The target is uridine phosphorylase from Bacillales.

Target sequence: MCTAVRWHQTLSISLLAAEPTYLFKLDIFGGLSSTIQYGDILIVSAAQMQDGVSHWYLPDQTLVEADKELVEAACRYCEQKGYSYIKGHVVSMGAMLMETHNMVKEWSLADFLGVDMETATTLAIAHKFNKRAVGLLNLSDHLLHGDTLYSYTKDRELIESETDKAIRDVALYLSSKFY

Starting minibinder sequence: MTKQEKVDVMAEAVAYPEKFNAGLARLVKEGGVDPVEALEIAFDFMEEVLDEGLTDEEAKEEGKKYFSKIFN

The predicted pose of the binder on its target:
């Protein structure tokens, strides 16, 4: 059973202090846009709340935004370093096995760049507890291309690994800049 | 926090994704570890030691060895 993708785990830093704390969601996503390529860092500016958990933290919303300053700084740092990136919205869904072709098409037409499981919850927790958060996601499967983990190649594996290194570098930079 | 407590908290944080954030936060707040250093140490372990084939328990045990060399 391939579990390699799951070791690229969700990362955020939370402190129970009065000072603002930042959270980084470092994870993988399924691509929903023709503008996304393997090797792009997806910098999440907002997440649609379809995960079933995030609404318990923010009951009056359906969309939760990342911290604008963290997003902007991540983009600028990627430009400085020459990292390929795209900024935009994801949908966070709690039941990825229930994903259908029609759902993927509808999300793509609504301009979501990707789908994941946990970014909306991370952002919602941050807002609830007055913390700052941003998602930094790696493309695992391009859903418009019909790619799966079973069509995984050595080239995709190398690109994914290099992108993970870049994502960690962005997270360290943001930690250093904003802590 | 004692050295052993820091080692155990970090090893668990890097082995179990759902515990990563709480573990690092505890190291910073209770352990006095610099948050950027904590993150860098964890990322170094992920890049240097973690094998895609390790179980959570194997990753935790490797973490204990690795972080024992790091924390005072």

All structures and binding outcomes described here are computational predictions, not measurements.

## Mutant 1

The binder mutations are E to P at position 52 and D to P at position 56. E52, in helix 3, lies near the like-charged target E157, and D56, in helix 4, has no stable target contact. The sequence containing both prolines is predicted to bind more loosely, so the starting sequence remains the working design. The mutant cannot be placed reliably on the target. Proline may distort either helix, but the two effects are not separable.

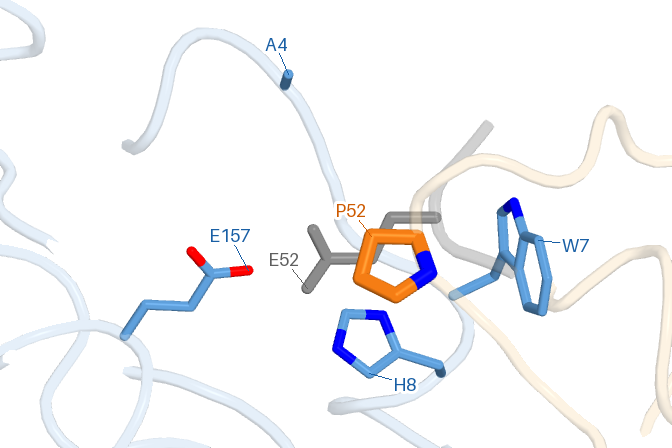
E to P at position 52, with the old side chain in gray, the new one in orange, and target A4, W7, H8 and E157 in blue. These views use one predicted model apiece and draw its polar contacts as dashes; the discussion ignores those that don't recur across predictions.

## Mutant 2

This mutant combines P to Y at position 35 with D to Y at position 51, both in helix 3. P35 rests against target Y179, while D51 has no persistent partner. The prediction is essentially no change in binding, and neither mutation is kept. Y35 reaches target I13, L15, Y22 and Y179, and Y51 stays unengaged. The broader packing brings no evident benefit.

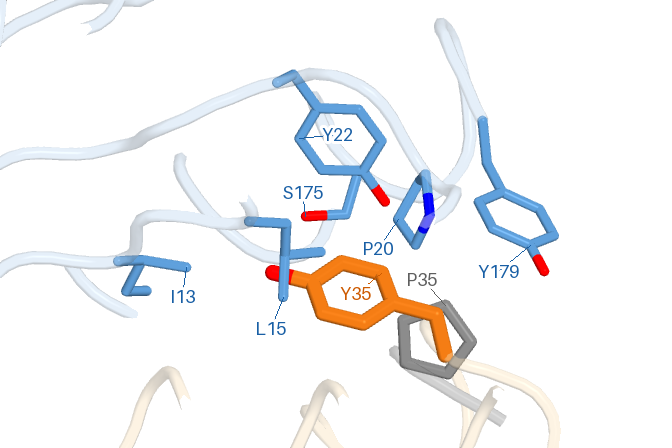
P to Y at position 35, with target I13, L15, Y22 and Y179.

## Mutant 3

The mutations are D to H at position 34, a loop site without stable target contact, and L to E at position 50, where the helix 3 leucine grazes target W7. In this variant, the binder's predicted hold is stronger, and it becomes the working design.

H34 packs against target Y179, and E50 forms salt bridges with target K165 and R168. The binder also shifts: its K29 meets target A17, F43 leaves target L26, E47 loses its salt bridge to target R168, and E52 moves away from target E157. Ring packing, charge pairing or the shift itself could each contribute.

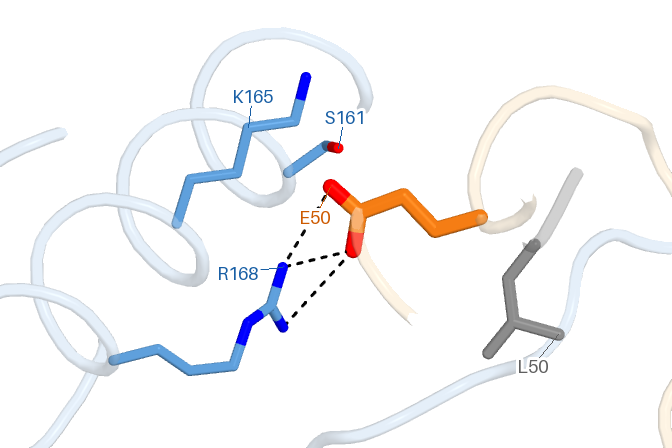
L to E at position 50, with the old binder superposed on the new pose, beside target S161, K165 and R168.

## Mutant 4

Here E to K at position 50 accompanies D to N at position 51. E50 pairs with target K165 and R168, and D51 lightly brushes target S161 and K165. Predicted binding after these mutations is about the same, and the working design is retained. K50 has no steady partner, N51 only brushes target S161, and binder K29 leaves target A17. The E50 salt bridges therefore appear dispensable in this setting.

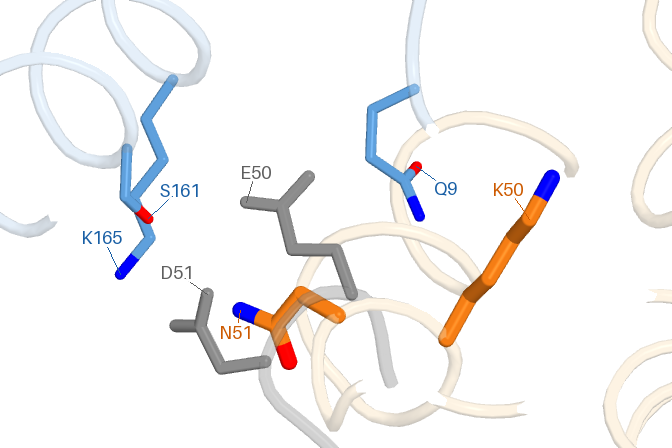
E to K at position 50 and D to N at position 51, with the old binder superposed on the new pose, beside target Q9, S161 and K165.

## Mutant 5

The single mutation is L to V at position 39, where the helix 3 leucine packs against target I13 and L172. It is predicted to be strongly unfavorable for binding and is not kept. No dependable bound arrangement emerges. Valine is shorter and less suited to helices, so it probably fails to span these hydrophobic target residues.

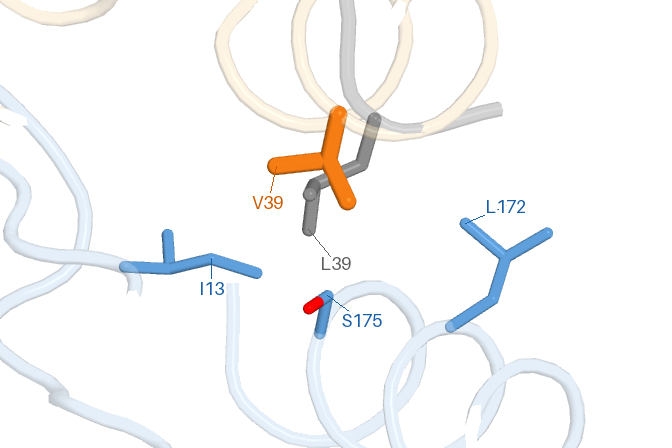
L to V at position 39, with target I13, L172 and S175.

## Mutant 6

The mutation is P to I at position 17, in helix 2, where the proline makes only marginal contact with target R6 and T10. The sequence containing I17 is predicted to bind far more loosely and is set aside. Its placement on the target is uncertain. The proline's sparse contacts do not explain so large a loss; its compact ring may instead set the local backbone shape.

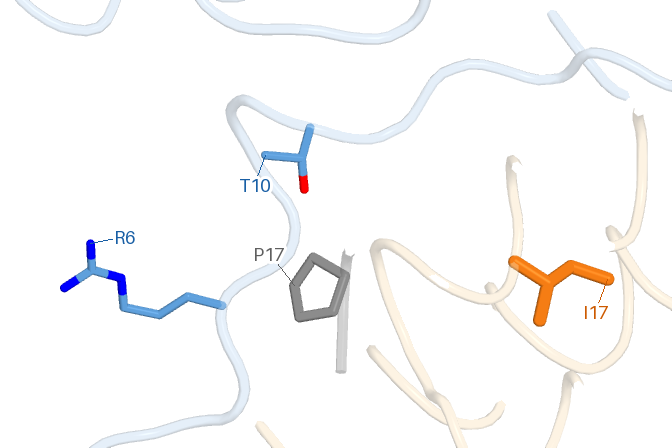
P to I at position 17, with the mutant superposed on the earlier pose, beside target R6 and T10.

## Mutant 7

This mutant carries K to F at position 29, where the helix 2 lysine lies against target A17. The predicted result is a worse binder, so K29 stays. F29 only skims target L16 and A17, suggesting that a rigid ring fits this target loop less well than a flexible chain.

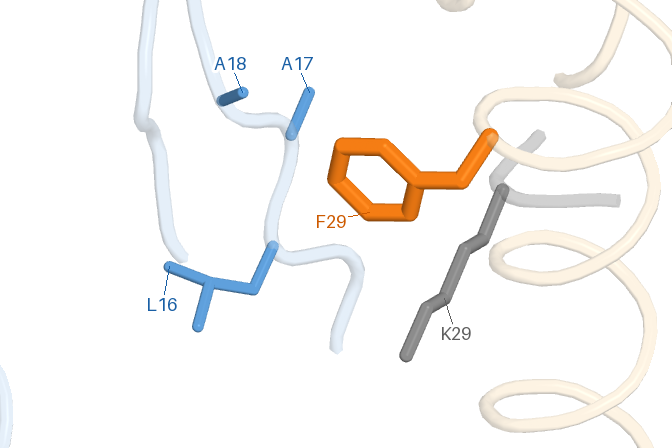
K to F at position 29, with target L16, A17 and A18.

## Mutant 8

The mutation is D to S at position 56, where the helix 4 aspartate has no lasting target contact. In this variant, the modelled hold on the target is stronger, and S56 joins the working design. The serine itself only grazes target V5, but binder V14 gains a backbone hydrogen bond to target W7, and binder P17 now packs against target V5 and W7. A small, uncharged side chain may let this target loop settle closer to the binder.

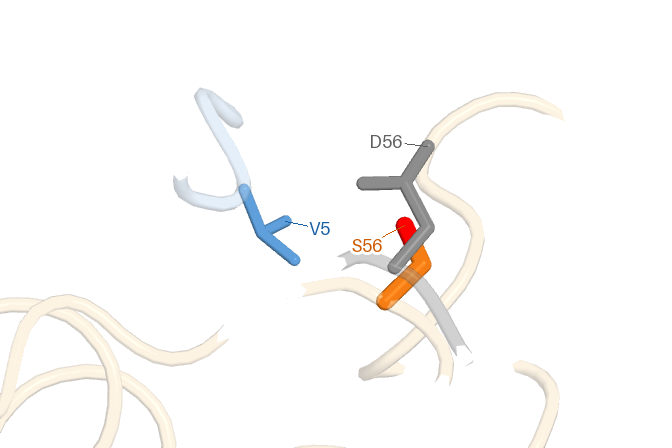
D to S at position 56, with target V5.

## Mutant 9

The mutation N to E at position 21 replaces a helix 2 asparagine that hydrogen-bonds to the backbone of target S12. Computed binding after this change is reduced, and N21 is retained. E21 lies against target S14 without that bond. Binder E50 gains packing with target K165, but P17 loses target V5 and W7, and binder V49 also loses V5. A likely cause is that a carboxylate cannot donate a hydrogen bond as an amide can.

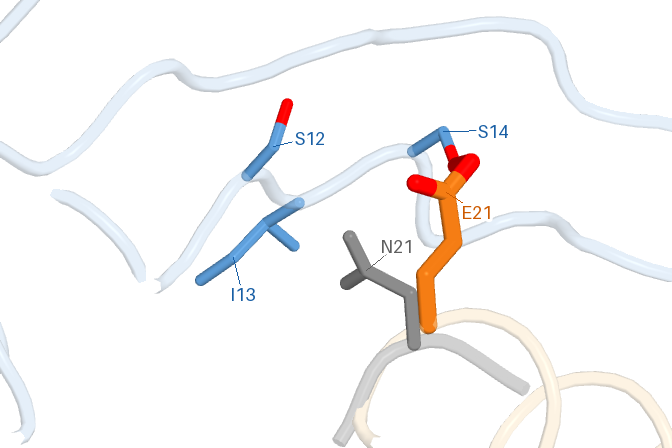
N to E at position 21, with target S12, I13 and S14.

## Mutant 10

This mutant pairs P to L at position 17 with P to F at position 35. P17 sits against target V5 and W7, and P35 against target L15 and Y179. The pair is predicted to be highly unfavorable for binding and is dropped. The complex is too uncertain to assign contacts. Mutant 6 points to the loss of P17 as the likelier cause, although F35 may contribute.

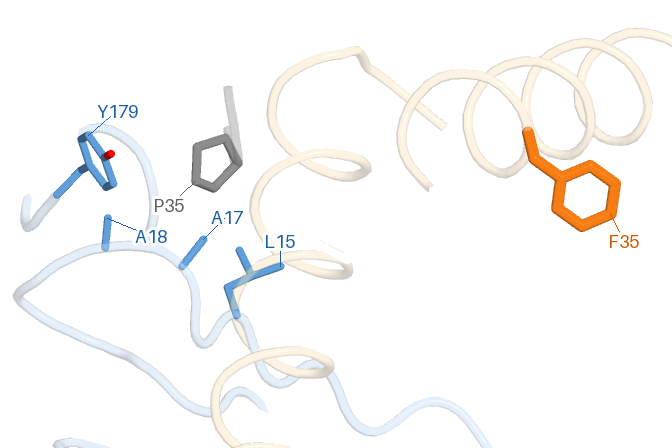
P to F at position 35, with the mutant superposed on the earlier pose, beside target L15, A17, A18 and Y179.

## Mutant 11

The mutations are P to V at position 35 and T to D at position 55. P35 contacts target L15 and Y179, and the loop residue T55 contacts target C2. The sequence containing both is predicted to bind more loosely and is not carried forward. Both new residues keep those partners, but binder L39 loses target L172. That lost packing may explain the decline, which cannot be assigned to either mutation alone.

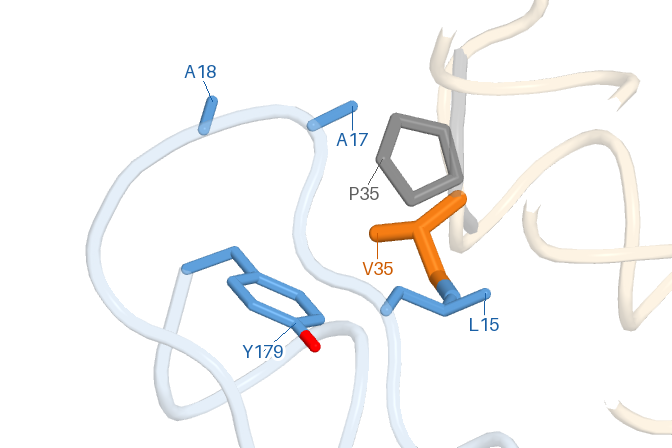
P to V at position 35, with target L15, A17, A18 and Y179.

## Mutant 12

Here E to D at position 47 accompanies L to V at position 54. E47, in helix 3, lies against target K165, and the loop residue L54 shares a backbone hydrogen bond with target V5. The prediction is a better binder, and both mutations enter the working design.

D47 keeps target K165 and adds a salt bridge to target R168, while V54 preserves the backbone bond. Binder E50 gains packing with K165, and binder D51 hydrogen-bonds to target S161, though it nears the like-charged target E162. Binder V14 and V49 lose packing with target W7 and V5, respectively. The shorter acid may suit this basic patch better, but its effect is not isolated.

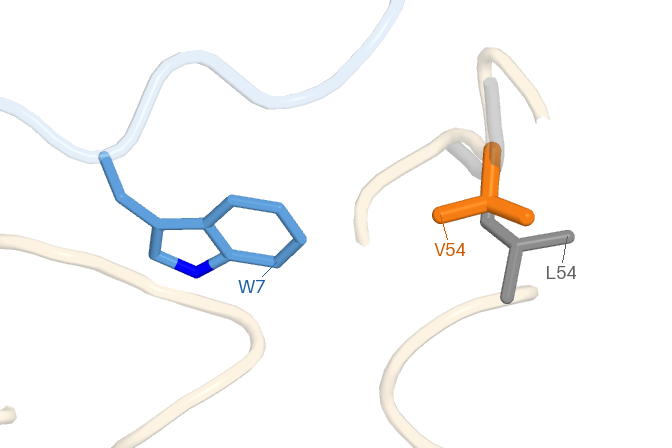
L to V at position 54, with target W7.

## Mutant 13

This mutant combines P to A at position 35 with E to K at position 40, both in helix 3. P35 touches target L15 and Y179, and E40 touches target L172. The binder's predicted hold is essentially unchanged, and the working design stands. A35 keeps only Y179, and K40 still meets L172, suggesting that this contact depends on the side chain's carbon stem more than its charge. Binder F20 and K29 gain target I13 and A17, respectively, while binder V36 loses target S175.

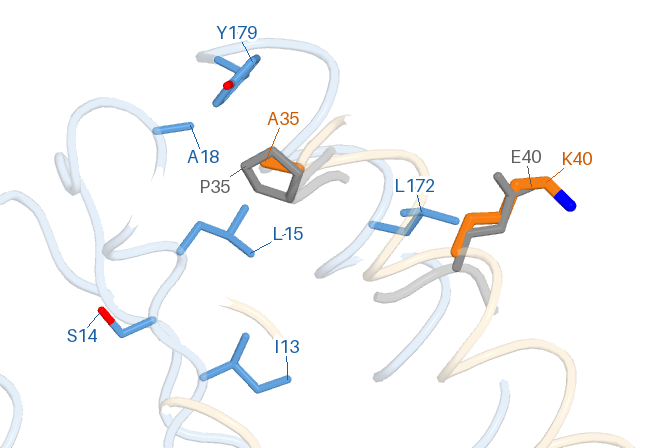
P to A at position 35 and E to K at position 40, with target I13, L15, L172 and Y179.

## Mutant 14

The mutations are L to V at position 39 and E to D at position 40. Both original residues contact target L172, and L39 also reaches target I13. Predicted binding after these changes is greatly reduced, and neither is kept. As in mutant 5, the binder finds no reliable placement, so V39 is probably sufficient to explain the loss.

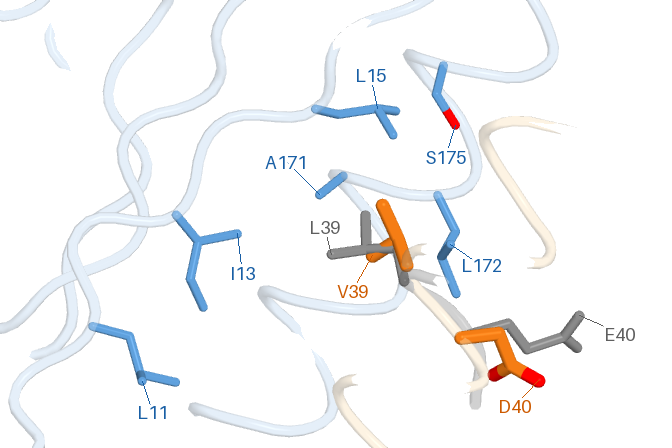
L to V at position 39 and E to D at position 40, with target L11, I13, L172 and S175.

## Mutant 15

This mutant carries N to I at position 21 and G to Y at position 53. N21 hydrogen-bonds to the backbone of target T10 and S12 and lies against target L11; the loop residue G53 grazes target A4. The combination is predicted to be very unfavorable for binding and is not adopted.

I21 keeps the L11 contact but cannot form side-chain hydrogen bonds. Y53 packs against target A4 and E157 and hydrogen-bonds to the latter, yet binder V54 loses its backbone bond to target V5. Lost bonds to the target backbone at either site plausibly outweigh the new contacts.

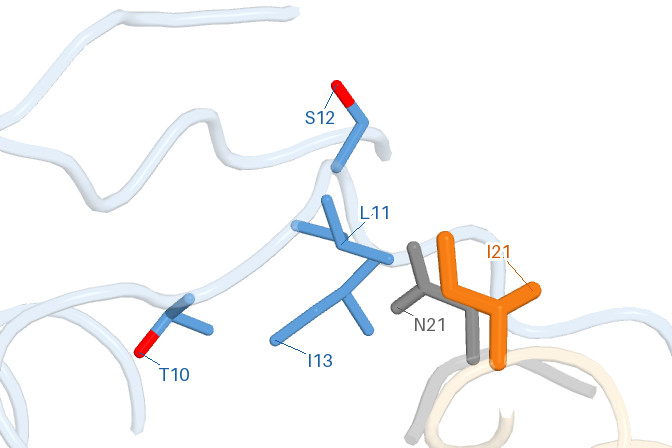
N to I at position 21, with target T10, L11, S12 and I13.

## Final design and target preferences

Mutant 12 ranks best overall, with a confidently modelled interface and far better predicted binding than the start. It carries D to H at position 34, E to D at position 47, L to E at position 50, L to V at position 54 and D to S at position 56.

Final sequence: MTKQEKVDVMAEAVAYPEKFNAGLARLVKEGGVHPVEALEIAFDFMDEVEDEGVTSEEAKEEGKKYFSKIFN

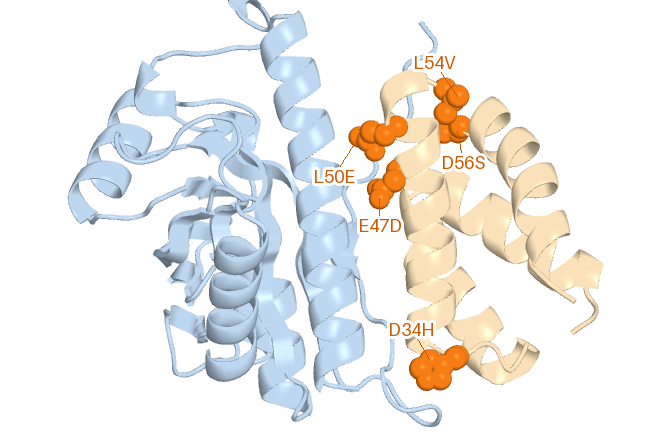
The final complex, with the target in pale blue, the binder in pale orange, and side chains that differ from the start as orange spheres.

The predictions favor a binder that combines hydrophobic packing with hydrogen bonds to the target backbone. The clearest preferences are leucine at position 39 against target I13 and L172, proline at 17, and asparagine at 21 for target T10 and S12. Binder F20 and F43 cover target L11, and H34, P35 and V36 gather around target Y179. The backbones of binder V14 and V54 hold target W7 and V5, with serine preferred to aspartate at position 56.

Acidic residues at binder positions 47, 50 and 51 complement target K165 and R168, although replacing the latter two acids together is tolerated. Positions 35 and 40 also accept some variation. The predictions disfavor shortening L39 to valine, replacing P17 or N21, placing phenylalanine at 29, and introducing prolines at 52 and 56 together.